The target is a 2Fe-2S ferredoxin-type domain-containing protein from Myxococcota.

Target sequence: MPTVTFESADGSIKKTVDAPKGGSLADLCDDHEAPIPFSCRSASCATCHIEVLEGAEALLPPEDEELDVLEAIDAAPPRFRLACCAKMKAGAATVRVRAQNDY

Starting minibinder sequence: NLSDDEIIDELEMLLRRMEEMAKEFGSPAFYIIYRIFKKMVNRARKKNKKKMKKKVLRIFRRFFKHNLPKLLKKKN

Folding the sequences together gives this model.
Amino acid sequence: MPTVTFESADGSIKKTVDAPKGGSLADLCDDHEAPIPFSCRSASCATCHIEVLEGAEALLPPEDEELDVLEAIDAAPPRFRLACCAKMKAGAATVRVRAQNDY
Amino acid sequence: NLSDDEIIDELEMLLRRMEEMAKEFGSPAFYIIYRIFKKMVNRARKKNKKKMKKKVLRIFRRFFKHNLPKLLKKKN
């Protein structure tokens, strides 16, 4: 069963959810109240900046707008992504990500 | 077609505006965004490449144009 684990920036909160069809990490966060902060949700503020701790290959590659923001904050993929832009491939392995910001 | 110095001047102005709004609204979201934007400006200055400075300016303009009005309407 494909799963995603979302961790808060200080590691105090961990939420593991099933993602059998893949899909948007942002939607999974909303559906399950994962501890990843969002503000703009449009690849402009990087509030949703995450480190991919496990399973980076299970995420679709970043598009140009995400790449621009990641480069600007010195956070190269595949290790770093924006959760508002990241999407899982269907039938993927386990993914673990950790927020780089908190409220 | 802005010069290197003009790009940095605009980035610094926008960053100062972001700082003032973070103080005025006191919202955690504004402080997070300000911190991220400050990091982007600092990195662009350190790299000292026009291409990076233009990229950061494009990101800032996108944010201010499309998202800032929505965030300013939030009164609480």

All structures and effects on binding described here are computed predictions rather than measurements.

The first trial makes the substitution F37H in helix 2 of the binder. In this variant, the predicted interaction with the target is preserved. Histidine keeps the phenylalanine's packing against target Cys45 and adds a hydrogen bond to the backbone of Ser44, while binder Ile33 loses contact with Cys45 and binder Asn67 loses its hydrogen bond to Ser42. These changes may offset one another. The starting design remains the incumbent, the best design so far.

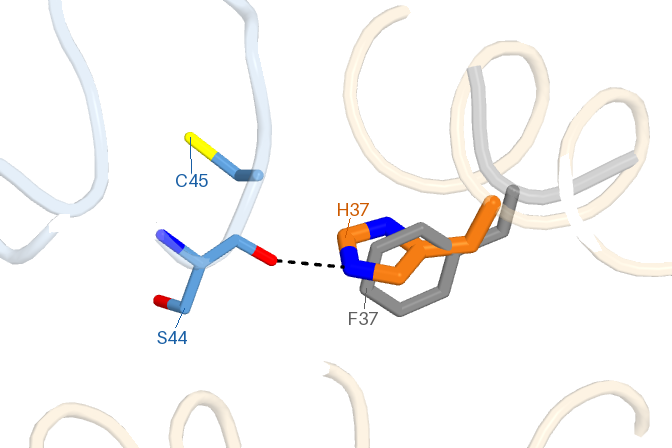
F37H near target Ser44 and Cys45, with the old side chain in gray, the new one in orange and target residues in blue. In every panel, a dashed line is a polar contact in that particular model; the text counts only contacts that most of the models share.

Against the incumbent, R35Q, also in helix 2, likely ties on binding. Neither arginine nor glutamine makes a steady contact with the target, which may explain why the charge is dispensable. Binder Ile32 loses contact with target Asn101, and the Asn67 bond to Ser42 again lapses. The incumbent stays.

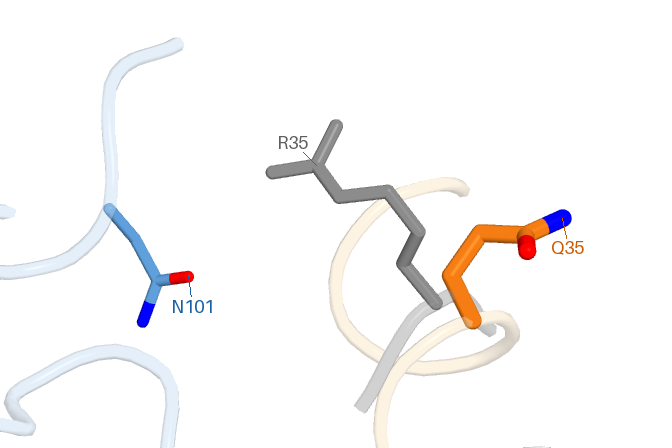
R35Q, shown with target Asn101.

With I59Q in helix 3, the complex is predicted to bind far less tightly than the incumbent. Ile59 packs against target Ser44 and Val69, whereas the variant cannot be placed on the target with confidence. A polar amide is probably a poor replacement for a hydrophobic side chain beside the valine, and the substitution is rejected.

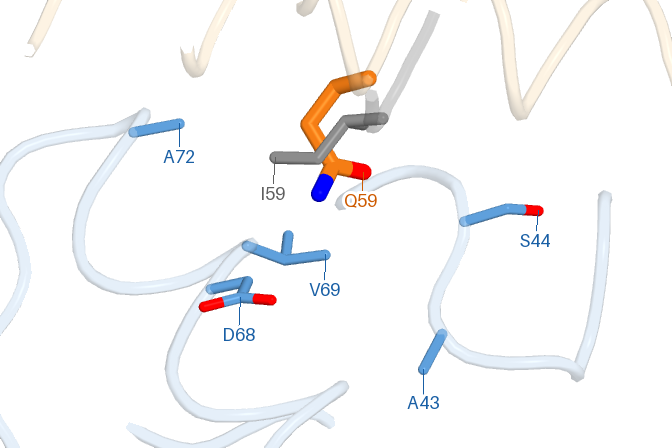
I59Q, shown with target Ala43, Ser44, Asp68, Val69 and Ala72.

In the M40Q variant, altered in helix 2, the predicted interaction is weakened. Met40 rests on Ala72 and Ile73 of a target helix, and glutamine yields no reliable binding arrangement. The side chains are similar in length, so this nonpolar patch presumably needs methionine's hydrophobic character. Met40 is retained.

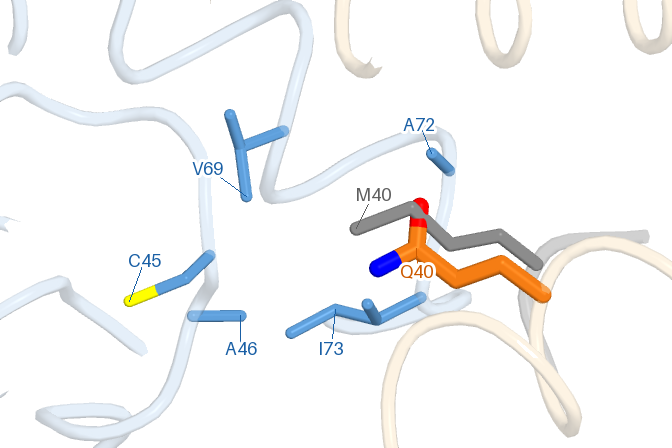
M40Q, shown with target Cys45, Ala46, Val69, Ala72 and Ile73.

Against the incumbent, F37I likely loses on binding by a wide margin. Phe37 lies against target Cys45, but the isoleucine variant has no dependable modelled position on the target. Since histidine is tolerated here, the site seems to need a flat ring more than hydrophobicity alone. Phenylalanine stays.

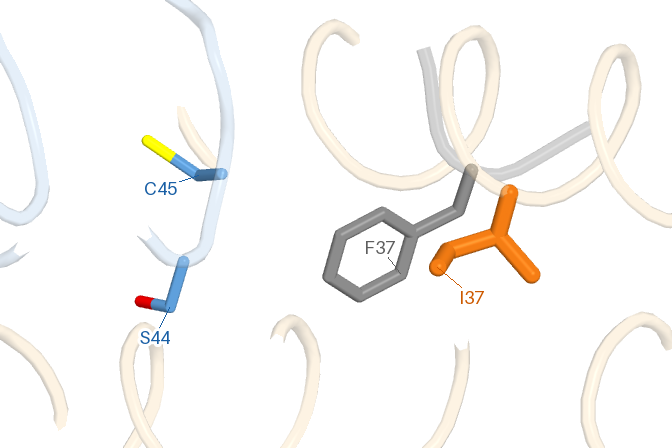
F37I laid onto the earlier design's pose, with target Ser44 and Cys45.

The complex formed by the Y31F variant, which lacks a hydroxyl in helix 2, is expected to bind about as tightly as the incumbent. Neither ring touches the target consistently. The Asn67 bond to target Ser42 disappears again, apparently at little cost, and the incumbent is unchanged.

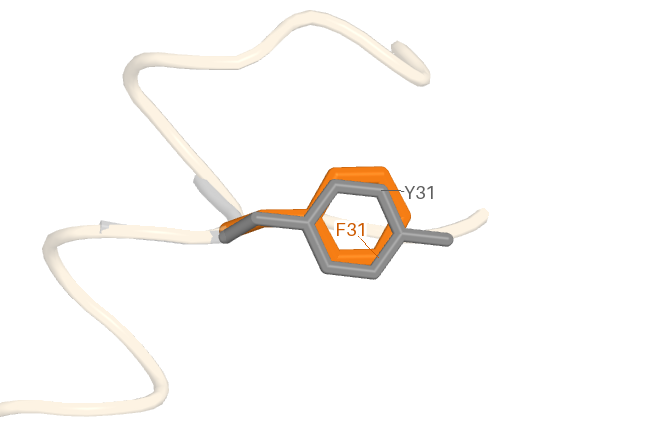
Y31F, with no target residue close enough to be drawn.

In the M52L variant, altered in helix 3, the modelled interaction is preserved. Leucine packs against target Glu71 as methionine does, and only the Asn67 bond to Ser42 is lost. One aliphatic side chain seems as serviceable as the other, and the substitution is not adopted.

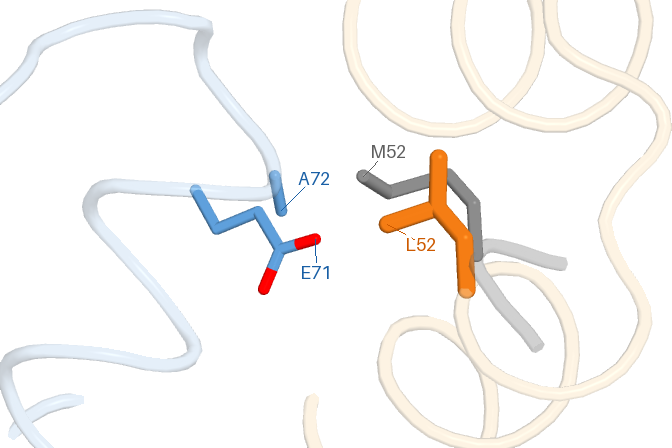
M52L, shown with target Glu71 and Ala72.

Against the incumbent, M52F likely wins on binding. Phenylalanine keeps the contact with target Glu71 and extends to Ala72, while binder Arg43 gains a hydrogen bond to the Ala72 backbone. The broad ring probably covers this part of the target helix more fully than methionine or leucine can. This variant becomes the incumbent.

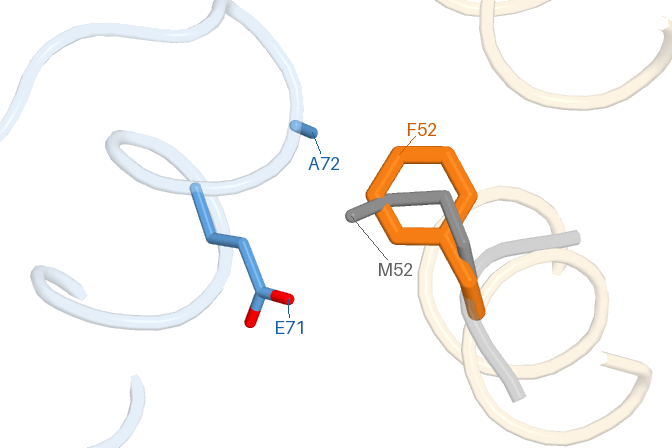
M52F, shown with target Glu71 and Ala72.

With R62L in helix 3, the complex is predicted to bind about as tightly as the incumbent. The arginine's hydrogen bond to the backbone of target Ala43 gives way to leucine packing against Ser44, and binder Phe63 loses contact with Cys40. Polar and nonpolar contacts appear roughly interchangeable here, and Arg62 is kept.

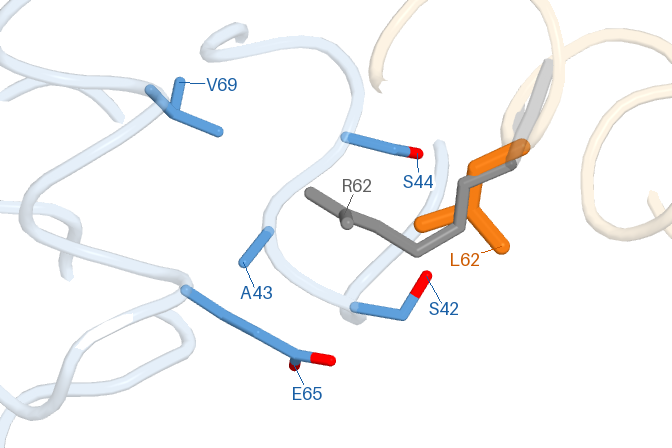
R62L, shown with target Ser42, Ala43, Ser44, Glu65 and Val69.

In the A29E variant, altered in helix 2, the predicted interaction is strengthened. Alanine only grazes target Ser39 and Tyr103, whereas glutamate packs against Ser39 and forms a hydrogen bond with it. This longer, polar reach seems to outweigh the loss of binder Ile33's contact with Ser39 and Phe63's with Cys40. A29E joins M52F in the incumbent.

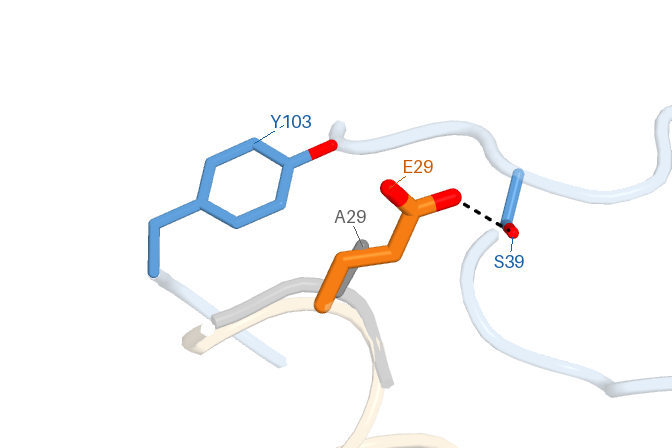
A29E, shown with target Ser39 and Tyr103.

Against the incumbent, K55I in helix 3 likely loses heavily on binding. Lys55 forms salt bridges with target Asp68 and Glu71, while isoleucine retains only the packing against Asp68. Elsewhere, binder Ile33 and Arg62 gain packing, but Ile36, Lys39 and Asn67 lose contacts. Leaving the acidic face of the target helix without its positive partner is the probable cause, and Lys55 stays.

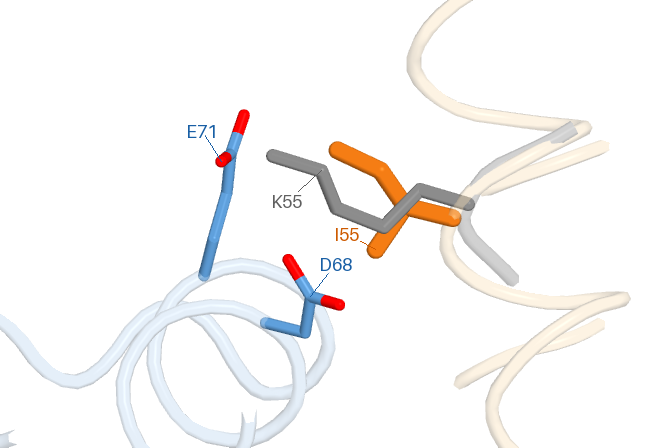
K55I, shown with target Asp68 and Glu71.

The complex formed by the E29P variant is expected to bind less tightly than the incumbent. Proline cannot reproduce the glutamate's hydrogen bond to target Ser39 and, like alanine, scarcely reaches that residue. Added packing between binder Lys55 and target Glu71 does not compensate. The result supports a role for the hydrogen bond, and Glu29 is retained.

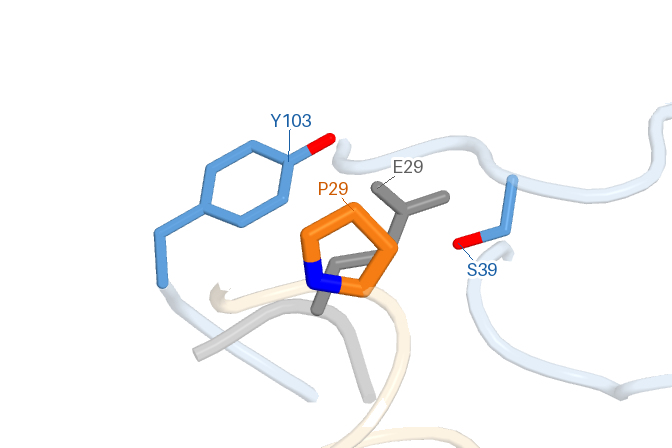
E29P, shown with target Ser39 and Tyr103.

In the I32L variant, altered in helix 2, the computed interaction is weakened. Both isomers pack against target Thr47, Asn101 and Tyr103. Binder Ile36 and Phe63 gain contacts with Thr47 and Cys40, respectively, while Asn67 loses its hydrogen bond to Ser44. That loss may matter, but the contacts offer no clear explanation. Ile32 stays.

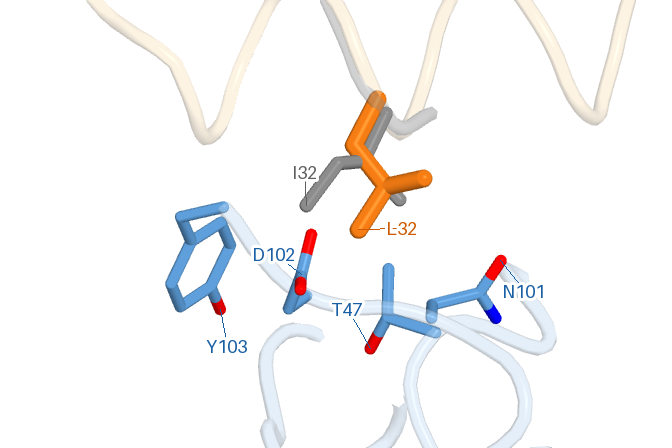
I32L, shown with target Thr47, Asn101, Asp102 and Tyr103.

Against the incumbent, N67D in helix 3 likely wins on binding. Aspartate, like asparagine, packs against target Cys40 and forms hydrogen bonds with Ser42 and Ser44. As the partners are unchanged, the gain may come from bond quality, since a charged carboxylate generally accepts hydrogen bonds more strongly than an amide. The incumbent now carries A29E, M52F and N67D.

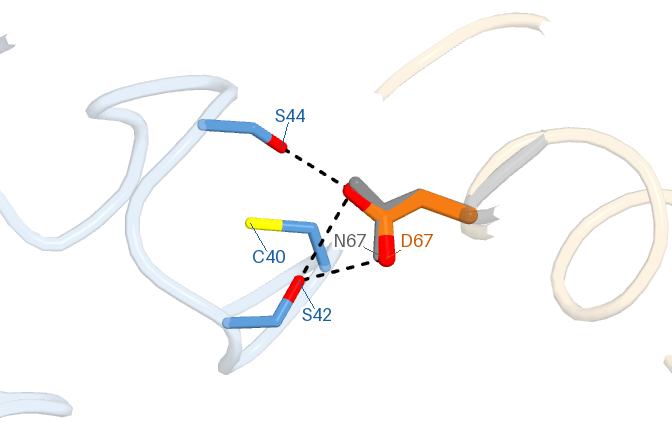
N67D, shown with target Cys40, Ser42 and Ser44.

With L71Y in helix 3, the complex is predicted to bind far less tightly than the incumbent. Leucine just brushes target Ser39, whereas tyrosine packs against it and forms hydrogen bonds with it and with the backbone of Ser39 and Cys40. Binder Lys55 and Arg62 also gain contacts, and only the packing of Ile59 against target Asp68 is lost. These mostly favorable-looking changes do not account for the decline. The substitution is rejected.

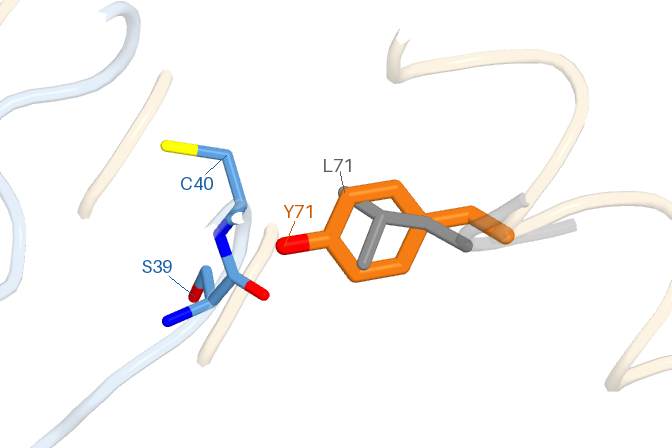
L71Y, shown with target Ser39 and Cys40.

In the R45K variant, altered in helix 2, the predicted interaction is preserved. The positive charge remains, and neither side chain steadily engages the target. Binder Arg62 loses a hydrogen bond to the backbone of target Ser42 without evident penalty. The incumbent stands.

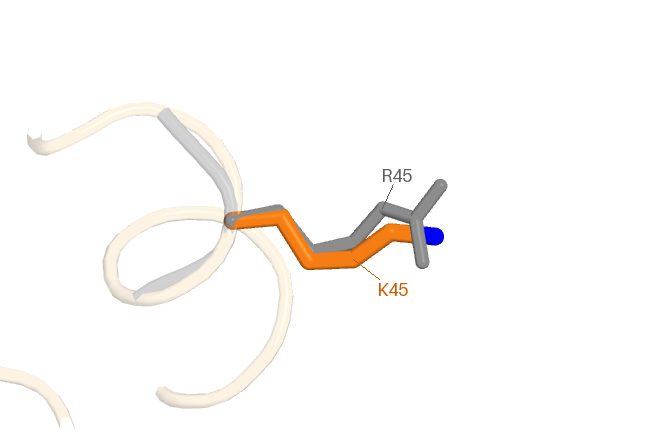
R45K, with no target residue close enough to be drawn.

Against the incumbent, the reversion F52M likely loses on binding. Methionine still touches target Glu71 but no longer Ala72. Binder Arg43 gives up its bond to the Ala72 backbone, and Lys39 its packing against Ile73. This mirrors the M52F trial and indicates that the ring remains useful alongside Glu29 and Asp67. Phe52 is kept.

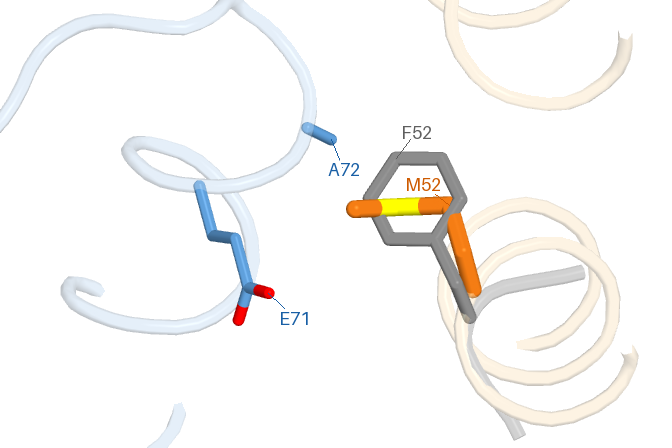
F52M, shown with target Glu71 and Ala72.

The complex formed by the R43L variant, altered in helix 2, is expected to bind about as tightly as the incumbent. Leucine keeps the packing against target Asp74 but forfeits the salt bridge to it and the hydrogen bonds to the backbone of Glu71 and Ala72. Binder Ile59 also loses contact with Asp68. Arg43's polar contacts thus seem to add little, suggesting that Phe52 helps mainly through its own packing. The incumbent is unchanged.

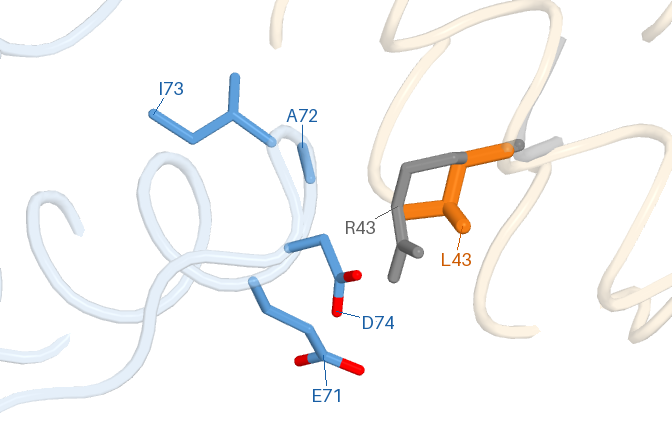
R43L, shown with target Glu71, Ala72, Ile73 and Asp74.

In the I32S variant, the modelled interaction is preserved. Serine touches target Tyr103 but no longer Thr47 or Asn101, and binder Glu29 gains contact with Tyr103. With serine tolerated and leucine unfavorable, neither size nor hydrophobicity simply explains this position. Ile32 is retained.

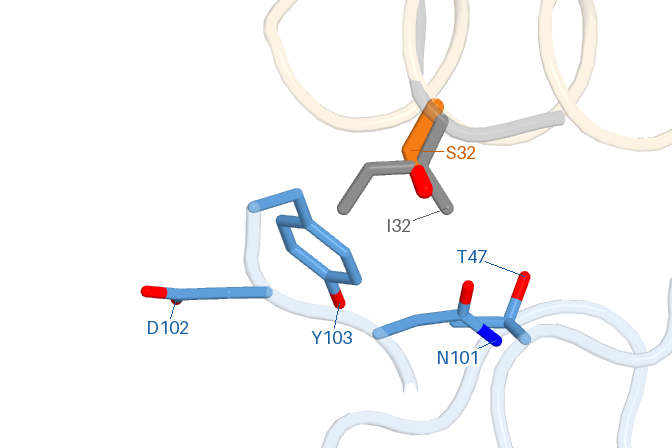
I32S, shown with target Thr47, Asn101, Asp102 and Tyr103.

The best design overall carries A29E, M52F and N67D. It is predicted to bind far better than the starting design, through a confidently modelled interface.

Final sequence: NLSDDEIIDELEMLLRRMEEMAKEFGSPEFYIIYRIFKKMVNRARKKNKKKFKKKVLRIFRRFFKHDLPKLLKKKN

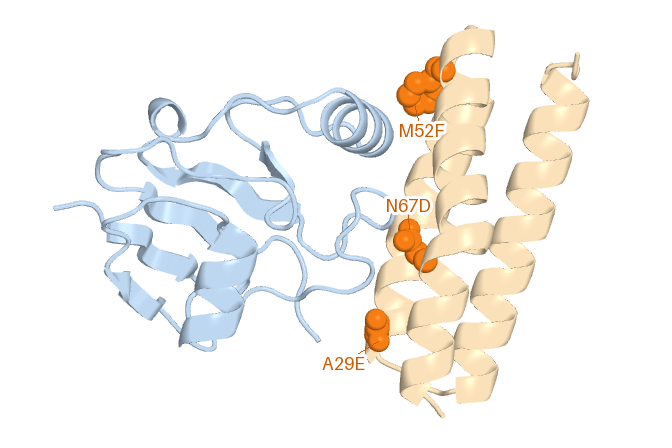
The final complex, with the target in pale blue, the binder in pale orange and side chains that differ from the start as orange spheres.

The predictions favor a binder with a hydrophobic center: a flat ring at position 37 against target Cys45, Met40 against Ala72 and Ile73, and Ile59 against Ser44 and Val69. Along the target's acidic helix, they favor an aromatic residue at binder position 52, covering Glu71 and Ala72, and a positive charge at 55, pairing with Asp68 and Glu71. At the target's serine-rich loop, they favor carboxylates, with binder Glu29 meeting Ser39 and Asp67 meeting Ser42 and Ser44.

Binder positions 31, 35 and 45 make no steady contact and tolerate the changes tried, while 43 and 62 accept leucine. The predictions disfavor glutamine at 40 or 59, isoleucine at 37 or 55, proline at 29, leucine at 32 and tyrosine at 71, where added contacts alone fail to improve modelled binding.